Researcher: The target is a Mov34/MPN/PAD-1 family protein from Myxococcales: MEVAEAAVVVDQDDQPTYWHLPKGRTAASIPDSRDLWMVLWSGRERLAGVAHTHPAGVTQPSSTDLVTFEACEDGLGRRLRWWIVTPTEVMLCTHDETDPRGYRCHPDPTPHAWVEPLRRHSWPPKDPPCATHD

The starting binder is a nanobody: EVQLVESGGGTVQPGGSLRLSCEVSGTTDYIYSMGWDRQAPGKQRELVATILGRRIKEYADSVKGRFAISRDKDKNTVYLEMNNLKPEDTAVYYCDVTVLNFETYTKTKSWGQGTQVTVSS

Folding the sequences together gives this model.
Amino acid sequence: MEVAEAAVVVDQDDQPTYWHLPKGRTAASIPDSRDLWMVLWSGRERLAGVAHTHPAGVTQPSSTDLVTFEACEDGLGRRLRWWIVTPTEVMLCTHDETDPRGYRCHPDPTPHAWVEPLRRHSWPPKDPPCATHD
Amino acid sequence: EVQLVESGGGTVQPGGSLRLSCEVSGTTDYIYSMGWDRQAPGKQRELVATILGRRIKEYADSVKGRFAISRDKDKNTVYLEMNNLKPEDTAVYYCDVTVLNFETYTKTKSWGQGTQVTVSS
Repeated sequence: MEVAEAAVVVDQDDQPTYWHLPKGRTAASIPDSRDLWMVLWSGRERLAGVAHTHPAGVTQPSSTDLVTFEACEDGLGRRLRWWIVTPTEVMLCTHDETDPRGYRCHPDPTPHAWVEPLRRHSWPPKDPPCATHD
Repeated sequence: EVQLVESGGGTVQPGGSLRLSCEVSGTTDYIYSMGWDRQAPGKQRELVATILGRRIKEYADSVKGRFAISRDKDKNTVYLEMNNLKPEDTAVYYCDVTVLNFETYTKTKSWGQGTQVTVSS
């Protein structure tokens, strides 16, 4: 498994509810899909947000991320929390009308239980961790 | 059906200015992007400027600092302010829109019929 972006849908109890790991994801991109949209729509009343990884360590959302945030929020009729997870950082992005890009991002110190599993989906070990049993 | 109506083209001298307008109608889908392409005789169509969502603006390197894209918050209208025009800006300019249908989760790009911009002395 090579390094690739991964995403997870998070509910209002901070629980992961759907792991978005489609074919065609790369270290720099993760495809949208109708399946992901249907998950967001069907769970929208308990939906908190979506987290995705930036394997290269970029803590800010891309232009594509920003238009995705905006489109999803318009389609759902509500604001979401958008996490960007790098190897070392977790950023929380939320809508801010006063920001020139429409979203303001800041470090999120909350110890989310889904962060390390999400990172493993993005940076899977190439070999079994035999050394860790020592 | 998405309809795009362009206006504002014409002939100007080098250094002149024009403002293009495009009104988008016939859809209730989410407007994913609005923008402008151009095609000069014998050349490939190229992207000039685009607005992604409501506010993310991107420009071709050849027009940065001279062209400004904007959209009307109350209407589905996109504008291109073209300043300091050069003969190489001569082209047919096409409005484009990409819409997202949430029921099918499909993006569809459409273009207008184009408006001529001619920069000559």

Where do they meet?

Modeller: Numbering runs sequentially along each chain, with no antibody scheme. CDR1 lies against the target helix spanning S63 to G75, where nonpolar V67 and A71 adjoin acidic E70 and D74. CDR2 reaches that helix and the target loop from E97 to G102, while CDR3 covers the helix's end and the patch around target W37. All structures and outcomes here are computed rather than measured.

Researcher: What does Y30F+F102Y do, in CDR1 and CDR3?

Modeller: It is predicted to be advantageous and becomes the working design. Binder position 30 trades its hydrogen bond to target E70 for packing against V67 and E70, keeping A71 and D74. Binder Y102 still rests on target W37, losing a backbone hydrogen bond there but gaining bonds to the backbone of A71 and G75. The hydroxyl may be more useful at 102, though neither change is isolated.

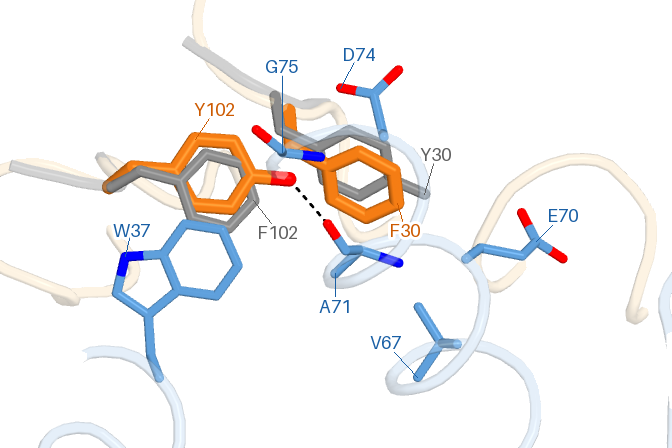
Y30F+F102Y beside target W37, V67, E70, A71, D74 and G75, with old side chains gray, new ones orange and target residues blue. These views use one predicted model apiece and draw its polar contacts as dashes; the discussion ignores those that don't recur across predictions.

Researcher: And Y102R?

Modeller: The modelled interaction gets much weaker. Arginine forms a salt bridge with target D74 and regains the backbone bond to W37, but gives up packing on W37 and A71 and tyrosine's bonds to the helix backbone. Charge pairing apparently cannot replace the ring's fit.

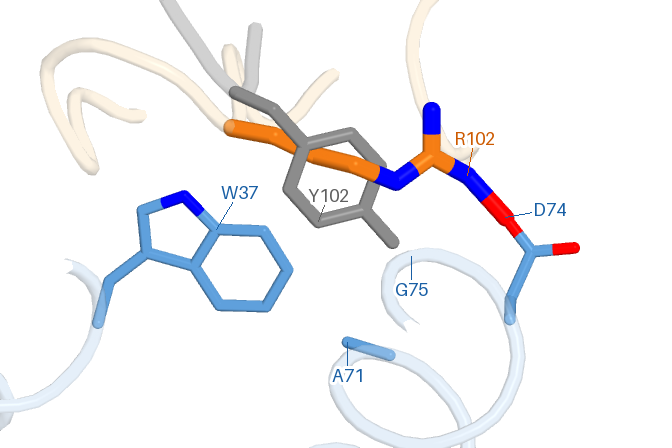
Y102R beside target W37, A71, D74 and G75.

Researcher: What about Y32I in CDR1?

Modeller: It underperforms badly in silico. Tyrosine lies against target V67, whereas isoleucine only grazes it, suggesting that a hydrophobic side chain also needs reach here.

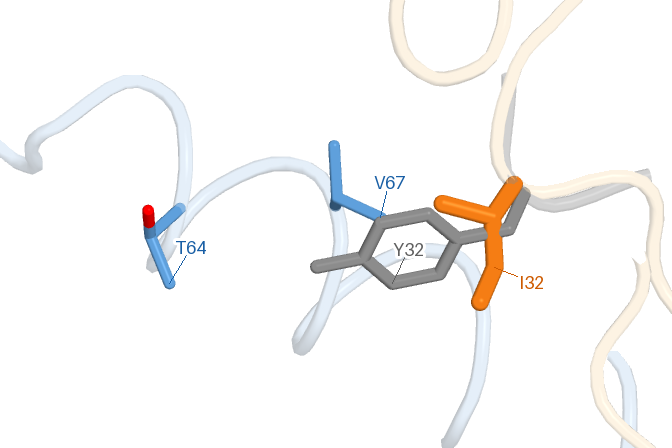
Y32I with target T64 and V67.

Researcher: How does F30V fare?

Modeller: It is predicted to be severely damaging. Phenylalanine spans target V67, E70, A71 and D74, and valine is probably too small to do so. The variant cannot be placed reliably, so its contacts are unknown.

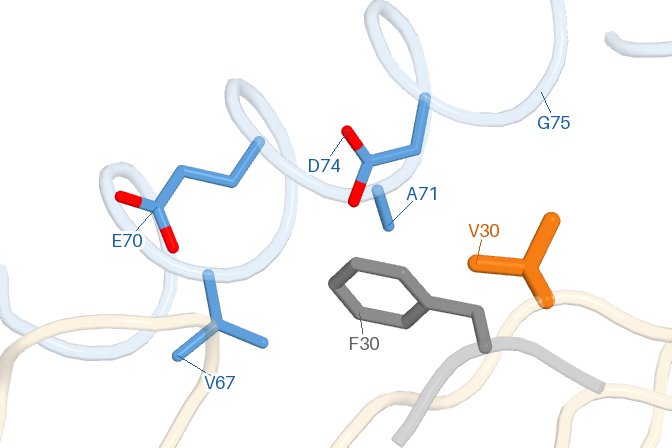
F30V near target V67, E70, A71 and D74.

Researcher: And F30N+Y105W?

Modeller: That variant is inferior by the score. Asparagine merely brushes target D74, giving up the ring's broad contact with the helix. In CDR3, tryptophan keeps target S33, R34 and W37 and adds D32. The lost packing at binder position 30 looks the likelier cause.

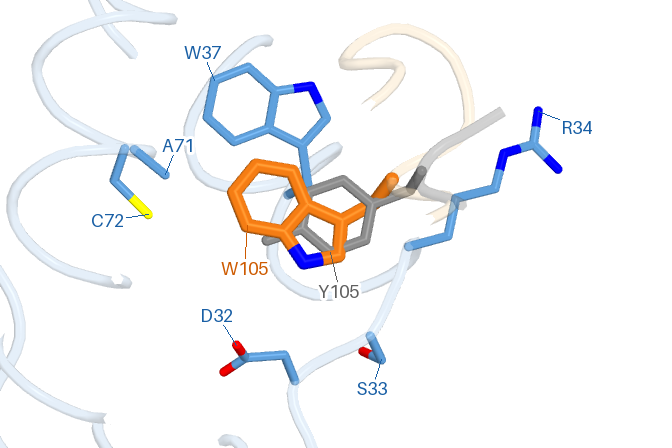
Y105W with target D32, S33, R34 and W37.

Researcher: What happens in CDR2 with L52D+R54V?

Modeller: The modelled interaction gets far weaker. Binder R54 packs against target E70 and makes a backbone hydrogen bond to it, while valine scarcely reaches it. Position 52 has only marginal contact either way, though aspartate may be unwelcome near an acidic helix. Either change could be responsible.

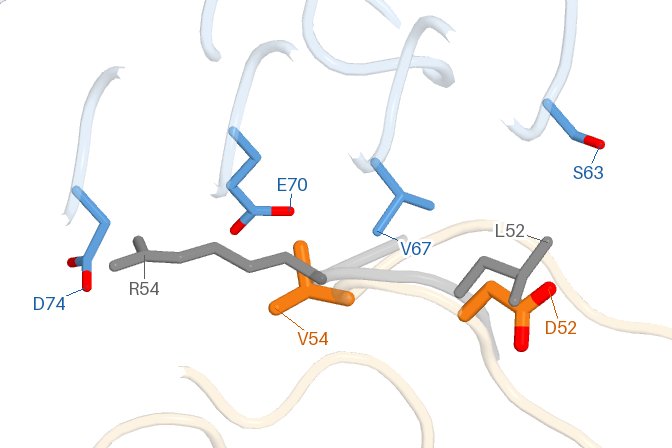
L52D+R54V beside target S63, V67, E70 and D74.

Researcher: And G53K+E58M, in the same loop?

Modeller: It is far inferior by the score, with no dependable binding arrangement. Binder G53 sits at the fringe of target V67 and E70, where lysine might not fit. Methionine also cannot reproduce binder E58's hydrogen bond to target S63. Both explanations are tentative.

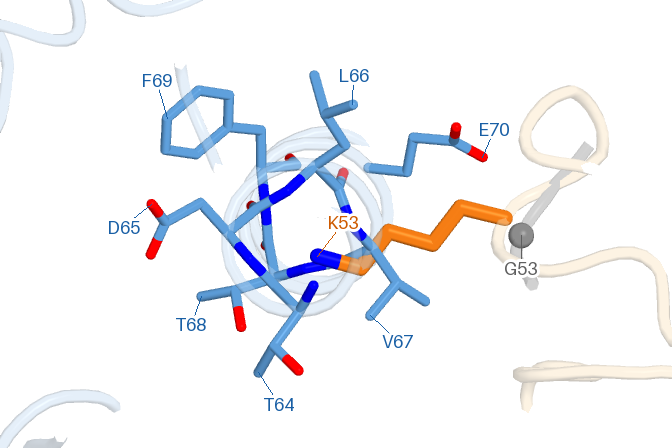
G53K laid onto the earlier design's pose, beside target T64 through E70.

Researcher: What does R55K do?

Modeller: It is predicted to be tolerated, with essentially no difference, and the working design keeps arginine. Lysine preserves the salt bridge to target E97, the hydrogen bonds to the backbone of E97 and D99, and the packing on R101 and G102. This target loop seems to accept either long, positive side chain.

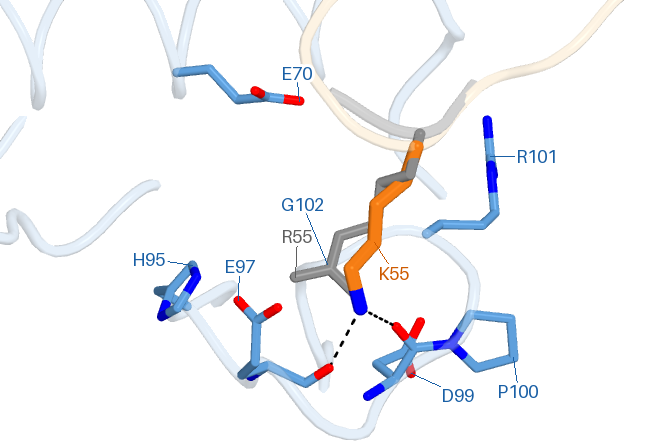
R55K with target E97, D99, R101 and G102.

Researcher: How about F30Y+Y102V?

Modeller: It underperforms greatly in silico, and its position on the target is uncertain. Tyrosine at 30 is compatible with the starting interface, so suspicion falls on valine, which lacks the ring and hydroxyl that binder Y102 presents to target W37, A71 and G75.

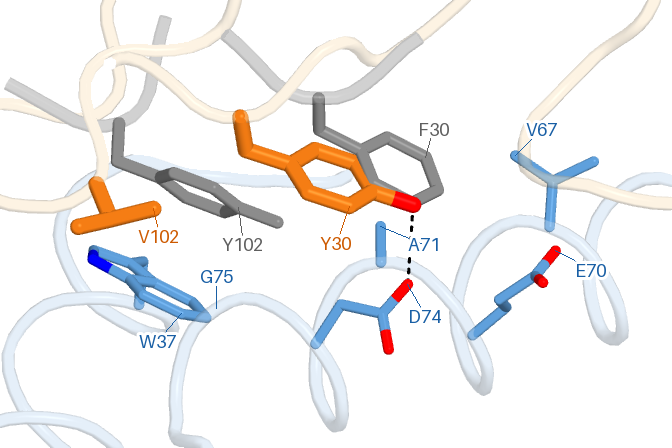
F30Y+Y102V near target W37, V67, E70, A71, D74 and G75.

Researcher: And Y32L+L52S?

Modeller: The pair is predicted to be strongly damaging. Leucine only skims target V67 and A71, serine stays peripheral, and binder I56 loses contact with target R101. The lost ring packing echoes Y32I, although L52S may contribute.

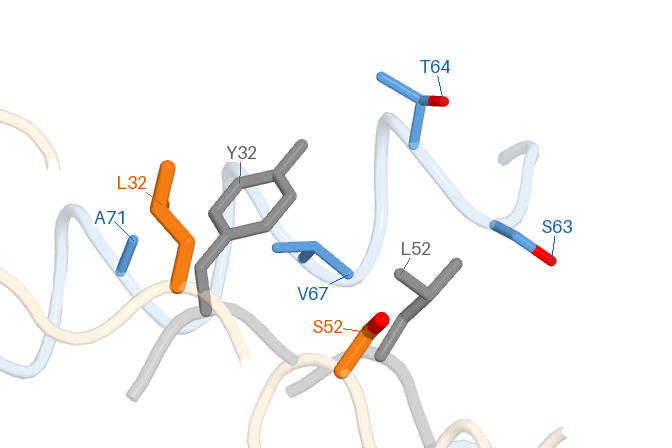
Y32L+L52S beside target S63, T64, V67 and A71.

Researcher: What about L52I+Y105R?

Modeller: By the score it is far inferior, and no trustworthy placement emerges. Binder L52 hardly meets the target, whereas Y105 lies on target S33, R34 and W37. Replacing that ring with a positive charge near R34 is plausibly costly, but the changes cannot be separated.

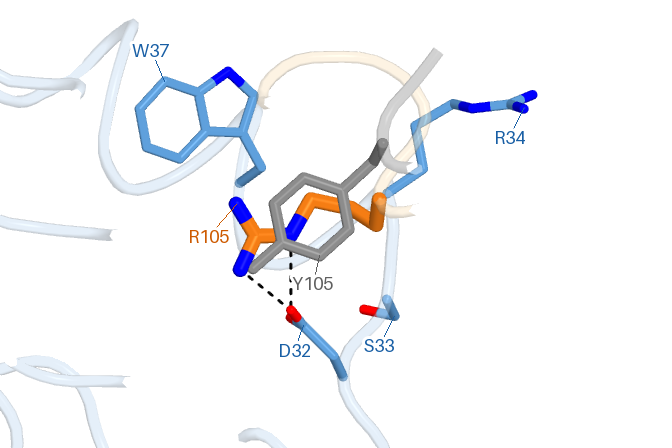
Y105R near target D32, S33, R34 and W37.

Researcher: And Y105W alone?

Modeller: The modelled interaction gets stronger, and the change is carried forward. Tryptophan retains target S33, R34 and W37 and adds D32 and C72, so its larger ring seems to bridge this patch and the neighbouring helix. This also points to F30N as the liability in F30N+Y105W.

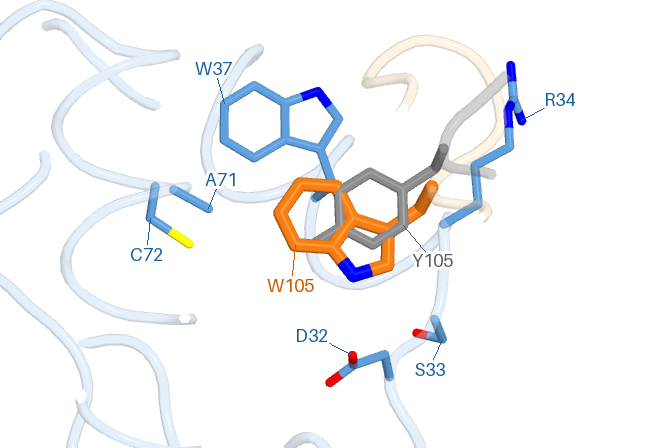
Y105W with target D32, S33, R34, W37 and C72.

Researcher: What does Y32W+N101S do?

Modeller: It outperforms the working design in silico, and both changes are kept. Binder W32 extends tyrosine's contact with target V67 to T64 and T68. Position 101, in CDR3, has no persistent target contact before or after. Wider coverage of the helix is the likelier explanation, but a contribution from serine remains possible.

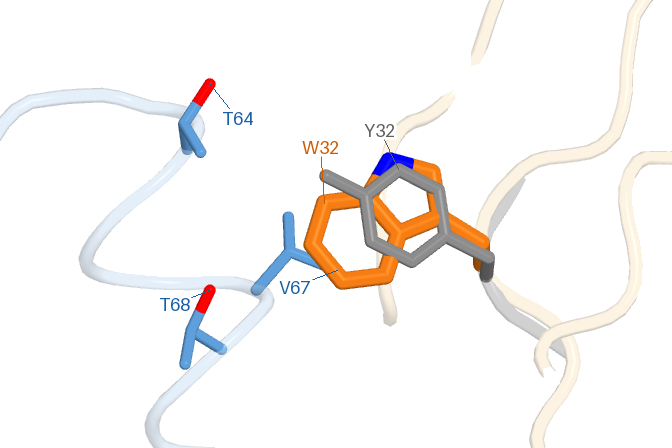
Y32W beside target T64, V67 and T68.

Researcher: How does R54K+I56S fare?

Modeller: It is predicted to be very damaging. Lysine keeps the salt bridge to target D74 but loses the one to E70, despite still touching it. Serine largely gives up isoleucine's packing on target S63 and L66, and binder W32 loses target T64. Lost charge pairing and lost packing may both matter.

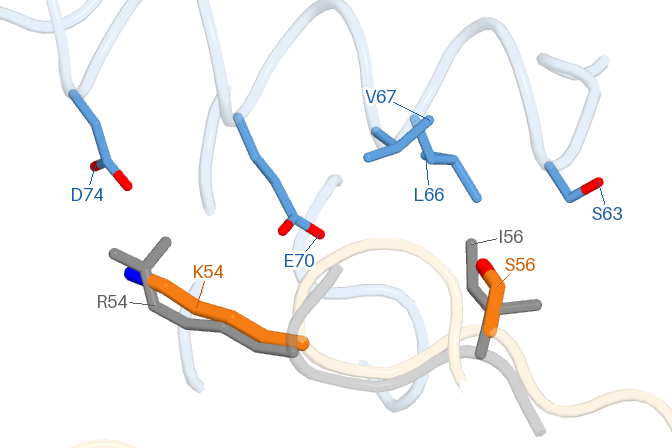
R54K+I56S with target S63, L66, E70 and D74.

Researcher: And L52I+W105L?

Modeller: The modelled interaction becomes much weaker. Leucine at 105 keeps target S33, R34 and W37 but misses C72, while position 52 remains marginal. Binder W32 also loses target T64 and T68, and binder Y102 loses a backbone hydrogen bond to target W37 that is present in the working design. Either change may shift how the nanobody sits.

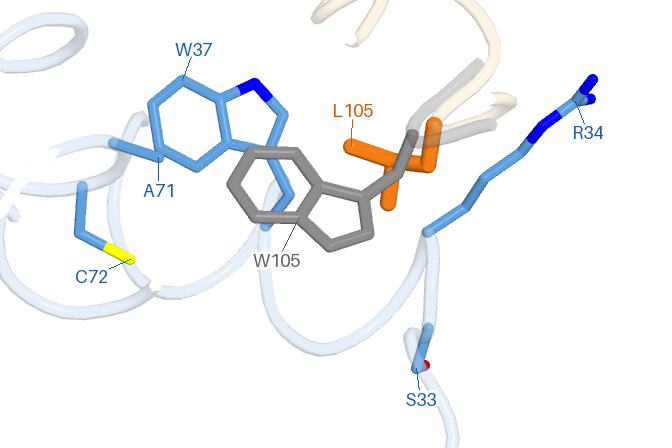
W105L beside target S33, R34, W37 and C72.

Researcher: Which design comes out best overall?

Modeller: The one carrying Y30F+Y32W+N101S+F102Y+Y105W, which is far superior to the start by the score and has a confidently predicted interface: EVQLVESGGGTVQPGGSLRLSCEVSGTTDFIWSMGWDRQAPGKQRELVATILGRRIKEYADSVKGRFAISRDKDKNTVYLEMNNLKPEDTAVYYCDVTVLSYETWTKTKSWGQGTQVTVSS

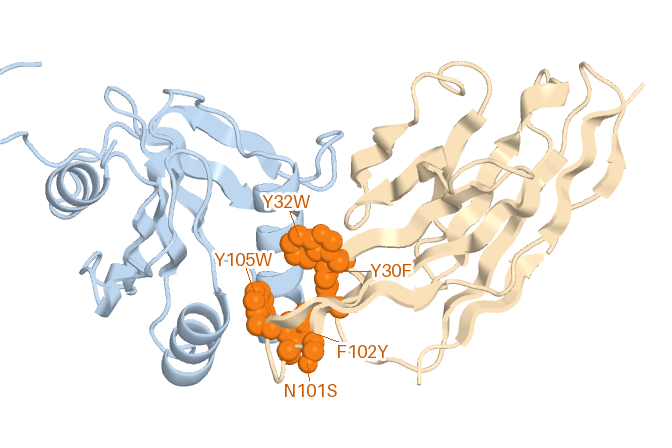
The final complex, with the target pale blue, the binder pale orange and side chains that differ from the start as orange spheres.

Researcher: What does this target want from a binder?

Modeller: The predictions favor broad aromatic side chains in CDR1 and CDR3. That means phenylalanine at binder position 30 over target V67 to D74, and tryptophan at 32 over target T64, V67 and T68. Tyrosine at 102 meets target W37 and the helix backbone, and tryptophan at 105 reaches from target W37 to C72.

In CDR2, they favor keeping arginine at 54 for target E70 and D74, arginine or lysine at 55 for the target's E97 loop, and isoleucine at 56 against target L66. The evidence for binder positions 54 and 56 comes from paired changes, as does that for retaining L52, G53 and E58. Above all, the predictions argue against replacing the interface rings with smaller or charged side chains, even where a new salt bridge forms.